# Editing a minibinder against RimM

The target was the ribosome maturation factor RimM from Micrococcaceae.

Target sequence: MQLQVARIGKPHGIRGEVTVQVLTDAPAERFVAGTEFVVEPASSGPLTVRSARWNKDILLLGFEEVADRNAAELIRGAKLFIVTEDLDEDDDEGWYEHELLGLQARVGSQVVGKVAALNTMPAQDLLVVETGDGKEILIPFVDEIVPEVNIEAGYILITPPAGLFEINDDAEPAEGSAE

Starting binder: RYRPRLDAEESIEAMREMADDPEYQPYIFIYYATLYVFEKDKELKKEAKRLYNEIEKRGPNKKQLKIAYKYAKLARQ

All structures were predicted, and every effect on binding was computed from those models rather than measured.

Mutant 1 was R3K/D7R/S11N/K70W. In the binder's N-terminal loop, R3 formed a salt bridge with target D125 and lay against E97, L118 and T120, while D7 only grazed the target. Binder S11 and K70 hydrogen-bonded to target Q124 and N168, respectively. The calculation disfavored this mutant. The binder sat differently, with K3 against target E93, R7 free, N11 at P122 and A123, and W70 on I137. Lysine kept the charge but not the salt bridge, so arginine's reach may have mattered, although no edit was isolated.

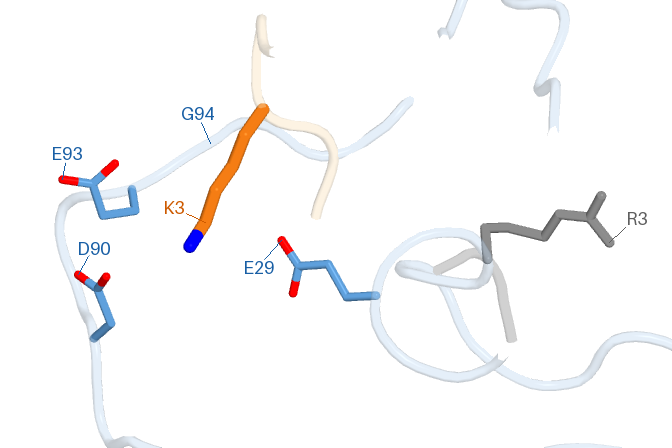
R3K near target E93 and G94, with the old binder overlaid on the new pose (old side chain gray, new orange, target residues blue). Dashes in these pictures mark polar contacts in a single prediction; some don't hold up in repeat predictions, and the text doesn't count them.

Mutant 2, Y27F/I30T, altered the binder's second helix. Y27 rested on target strand residues N119, M121, L126 and L138, and I30 shared L138. This pair was strongly disfavored. F27 lost L138 and picked up target Q124, while T30 hardly reached the surface. A smaller, more polar threonine covers a leucine poorly, and leaving L138 less covered was a plausible cost.

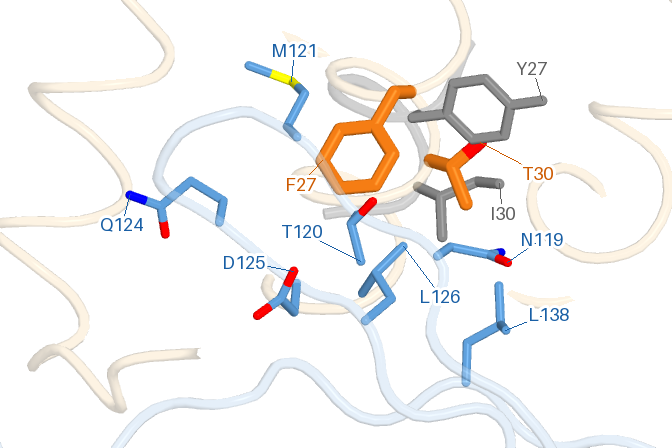
Y27F/I30T near target M121, L126 and L138, with the old binder overlaid on the new pose.

Mutant 3 was M15I/Y71W. Binder M15, in the first helix, brushed target M121 and Q124. Y71, in the fourth, hydrogen-bonded to the backbone of target L138 and nestled against L138, L164 and I167. The calculation came down heavily against the mutant. The pose changed and I15 made no lasting contact. W71 kept the hydrogen bond but traded target I167 for I139 and P140, suggesting that the larger ring did not fit tyrosine's place.

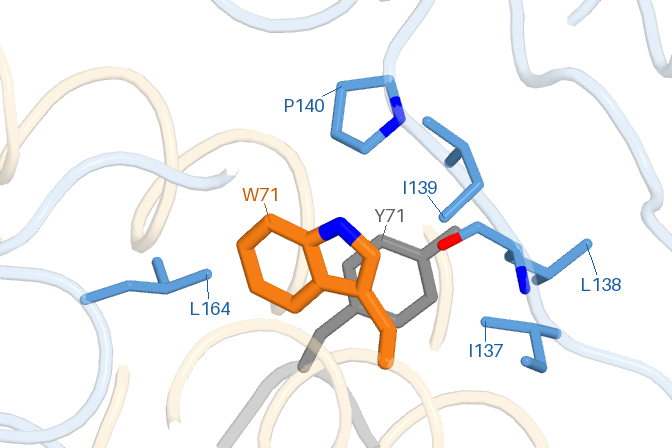
Y71W near target L138, P140 and L164, with the old binder overlaid on the new pose.

Mutant 4 was M15N/L35Y/K73P/L74Y. Binder M15, L35 and K73 touched the target only lightly, whereas L74, in the fourth helix, lay on target G163, L164 and I167. The combination was disfavored. Y74 hydrogen-bonded to the target backbone at P161, A162 and L164 but left I167, and the other new residues offered little. Lost nonpolar contact may have outweighed those bonds, and proline, lacking a backbone NH, may have strained the helix.

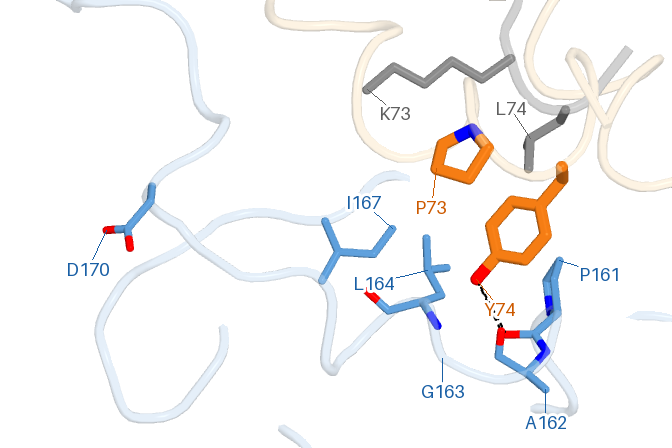
L74Y and K73P beside target P161, L164 and I167.

Mutant 5 was A8L/M15I/E17K/L74K. In the binder's first helix, A8 contacted target E144, M15 was marginal and E17 had no partner, while L74 covered the L164 patch. The calculation disfavored it by a wide margin. L8 kept its contacts, I15 met target Q124 and K17 stayed free. K74 gained a salt bridge with target D170 but gave up G163 and L164. As in mutant 4, a polar gain may have been a poor exchange for leucine's fit.

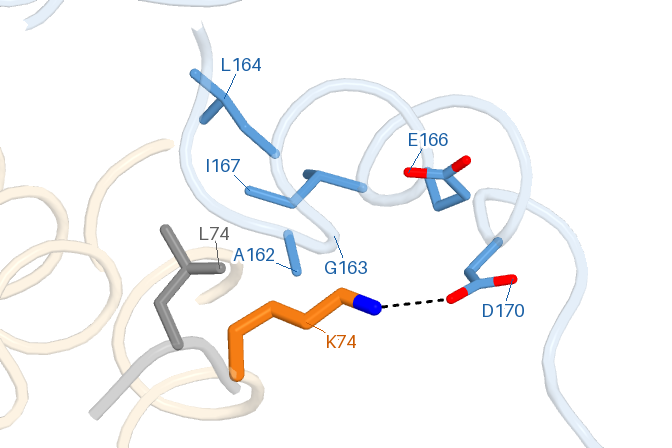
L74K beside target L164, I167 and D170.

Mutant 6 was R5K/A8P/S11T/A33Y. Binder R5, in the N-terminal loop, formed salt bridges with target E93 and D143, lay along W95, F141 and V142, and hydrogen-bonded to the backbone of V146 and P147. A8 met target E144, S11 met Q124, and A33 had no partner. This set was strongly disfavored. No reliable binding arrangement emerged, so contacts could not explain why. Proline would have removed the backbone NH at position 8, one possible cause among several.

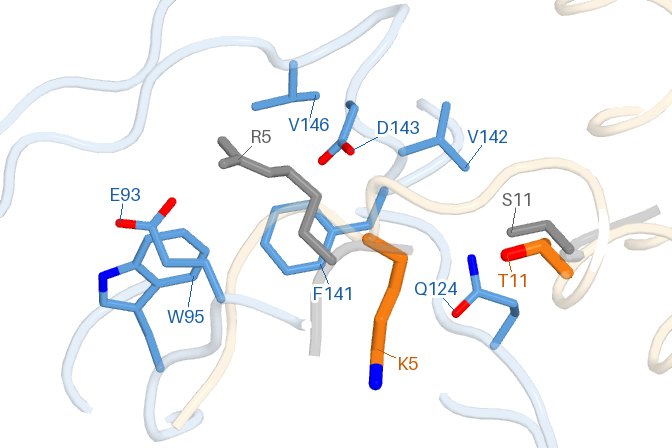
R5K and S11T modelled on the earlier pose, near target W95, Q124 and D143.

Mutant 7, R5Y/S11T/Y27H/Y71W, replaced binder R5 beside target W95, S11 beside Q124, and the two tyrosines flanking L138. The calculation again disfavored the result heavily. The prediction could not place the binder with confidence. Disturbing both tyrosines may have been too much, consistent with mutants 2 and 3, but a rigid ring at position 5 could also have contributed.

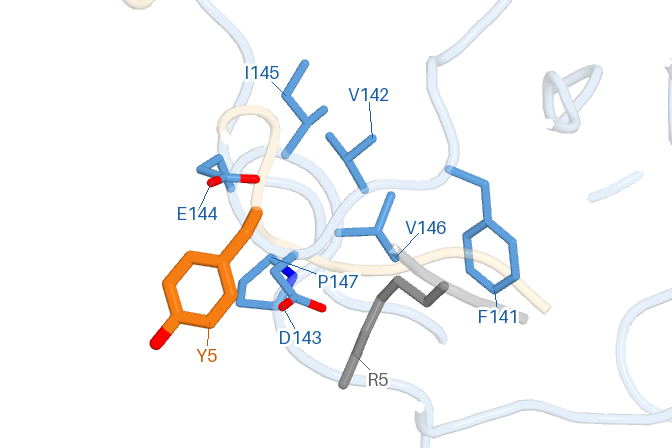
R5Y modelled on the earlier pose, near target F141, D143 and V146.

Mutant 8 was Y2W/R5K/E39Q/K70M. Binder Y2 lay on target G94, W95 and Y96 and hydrogen-bonded to the G94 backbone, with R5 nearby between E93 and D143. Binder E39 faced the like charge of target E144, and K70 bonded to N168. The mutant was disfavored by the calculation. W2 kept the packing without the hydrogen bond, K5 preserved both salt bridges, Q39 lost contact, and M70 settled on target I167, which binder Y71 left. The lost hydrogen bonds perhaps outweighed the relief of repulsion.

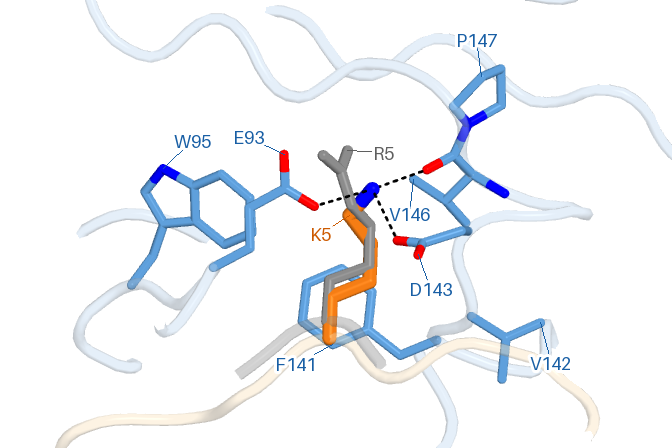
R5K among target E93, W95, F141 and D143.

Mutant 9 was P4V/R5M/L6H/M18L. Binder P4 skimmed target E93 and G94, R5 held its salt bridges, L6 lay on D92 and Q124, and M18 rested on P122. The calculation was essentially indifferent, and the starting design remained the current lead. M5 lost the salt bridges but still lay along target W95 and F141 to D143. H6 retained only its backbone bond to D143, while V4 and L18 behaved like their predecessors. A long, flexible chain at position 5 therefore seemed to matter more than its charge.

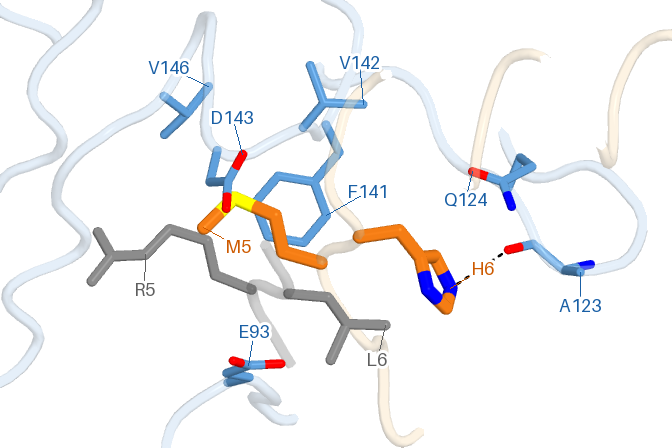
R5M and L6H near target E93, Q124, F141 and D143.

Mutant 10 was A14R/F38Q. Binder A14 was in slight contact with target A123, and F38, in the second helix, leaned on E144. The pair was neither favored nor disfavored, and was not kept. R14 lay against A123, and Q38 hydrogen-bonded to the backbone of target E144 and T159. Binder S11, however, let go of target Q124, so gains and losses may have cancelled.

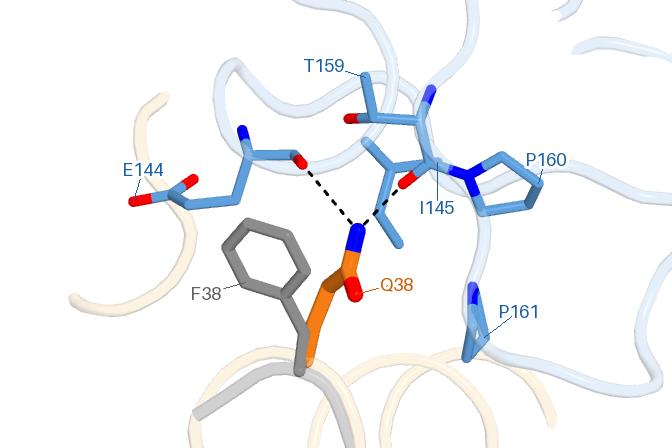
F38Q beside target E144, I145 and T159.

Mutant 11 was P4M/A14V/Y27E/Y71V. Binder P4 and A14 were peripheral, while Y27 and Y71 covered the target's nonpolar surface around L138. The calculation strongly disfavored these edits. No dependable pose was found. A charge facing target M121 and L126, together with a valine unable to hydrogen-bond to L138 through its side chain, offered a likely explanation.

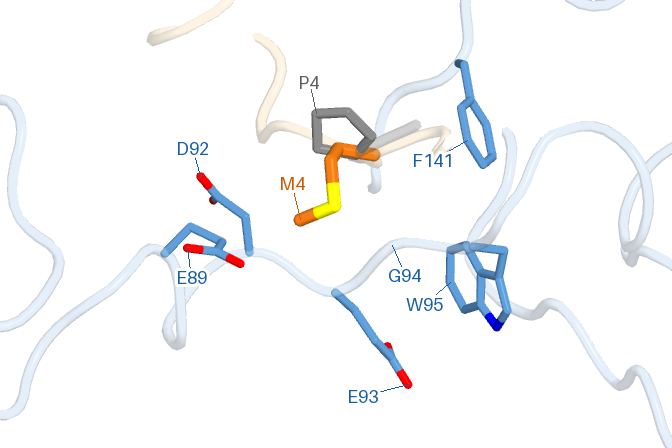
P4M modelled on the earlier pose, near target E93, G94 and W95.

Mutant 12 was D7E/V37A. Binder D7 grazed target V142, D143 and E144, and V37, in the second helix, sat on P161. This mutant was favored and became the current lead. A37 still touched P161, and binder M18 and F38 gained contact with target A123 and I145, respectively. E7 approached the like charge of D143, hardly an obvious benefit. The smaller alanine perhaps let the helix settle closer.

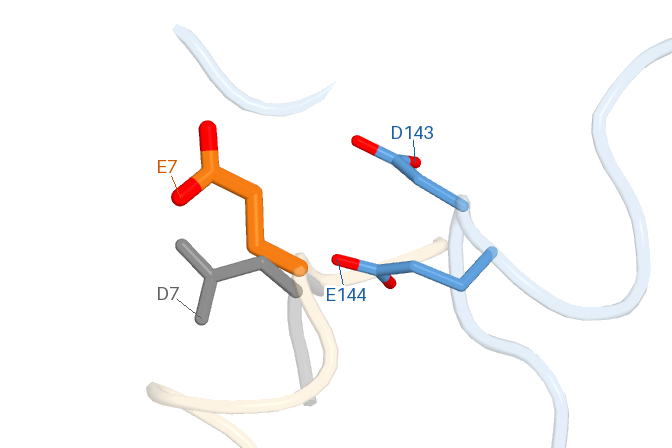
D7E beside target D143 and E144.

Mutant 13 applied R1P/E7D/Y31G/F38Q to that design. Binder R1 contacted target Y96 and the E97 backbone, E7 lay near D143, and F38 covered E144, I145 and P161. Y31, in the second helix, spanned target M121, Q124 to L126 and P140, and hydrogen-bonded to the backbone of D125 and F141. The calculation favored the mutant, making it the current lead. P1, D7 and G31 made only glancing contact, while Q38 again bonded to the E144 and T159 backbone. Binder S11 regained its bond to target Q124, and T34 reached I145. Removing the large ring may have let neighbors fit better, though the contacts did not fully explain the gain.

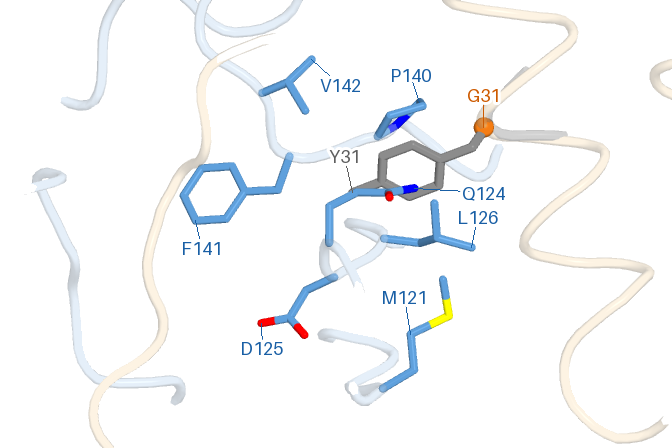
Y31G opposite target M121, Q124, L126 and P140.

Mutant 14 was P4Y/D7E/E39L/L51V. Binder P4 and D7 only skirted the target's acidic loops, E39 faced target E144, and L51, in the third helix, had no partner. The calculation favored this set, which became the current lead. The pose shifted: Y4 lay on target G94, E7 on D143 and L39 on E144, while V51 stayed clear. Binder R3 gained target E97 and L100. Replacing repulsion with packing probably helped, but mutant 8 had also removed the charge at 39 and was disfavored, so neutralization was no guarantee.

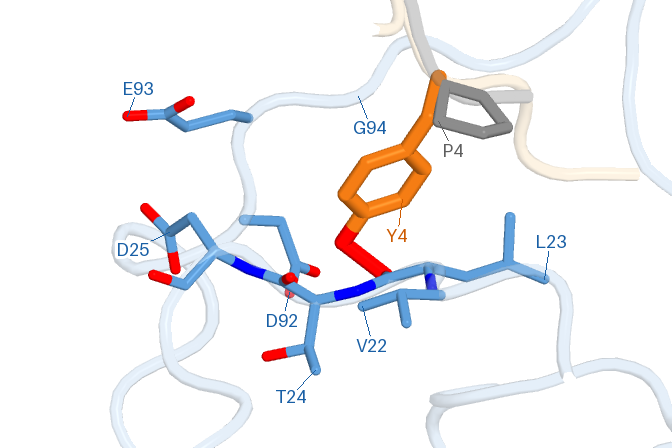
P4Y near target D92, E93 and G94, with the old binder overlaid on the new pose.

Mutant 15, Y4F/Y71F, removed two binder hydroxyls. Y4 rested on target G94, and Y71 hydrogen-bonded to the L138 backbone. The pair was disfavored by the calculation. Both rings kept their packing partners, but F71 could not make the hydrogen bond. That loss was the likeliest cause, although position 4 changed too.

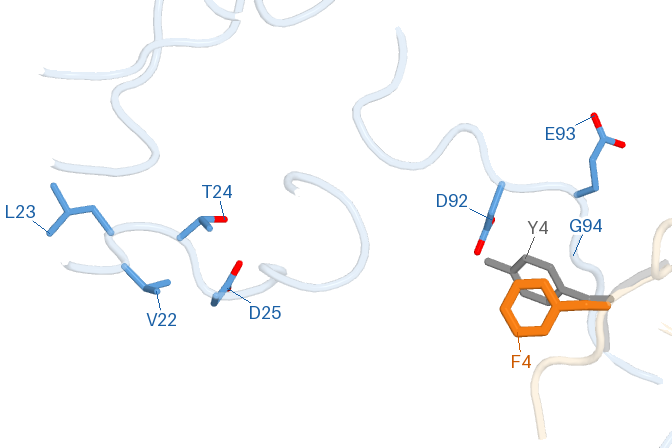
Y4F near target D92, E93 and G94.

The best design overall was mutant 14, which the calculation favored over the start by a large margin, with a confidently predicted interface. It carried R1P/P4Y/D7E/Y31G/V37A/F38Q/E39L/L51V.

Final binder: PYRYRLEAEESIEAMREMADDPEYQPYIFIGYATLYAQLKDKELKKEAKRVYNEIEKRGPNKKQLKIAYKYAKLARQ

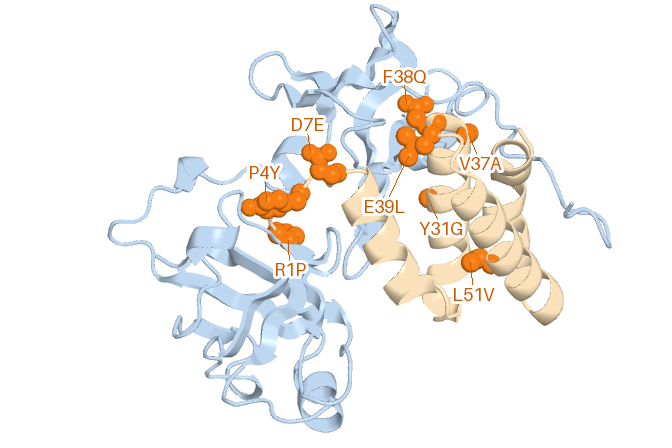
The final complex, with the target pale blue, the binder pale orange and the changed side chains as orange spheres.

Most edits came in groups, so the lessons are inferences. The predictions favored an N-terminal binder loop running along target G94 to E97, with Y2 on the aromatic residues, R3 reaching D125, and a long, flexible side chain at 5 beside W95 and F141. They favored covering the target's nonpolar surface from M121 through L138 to L164 with binder Y27, I30, Y71 and L74, with Y71 also bonding to the L138 backbone.

Along the binder's second helix, the favored designs accommodated small residues at 31 and 37, a glutamine at 38 to meet target backbone, and a leucine at 39 against E144. The predictions argued against mutants that replaced Y27 or Y71, even with similar rings, shortened R3, or traded the nonpolar fit of I30 or L74 for more polar side chains.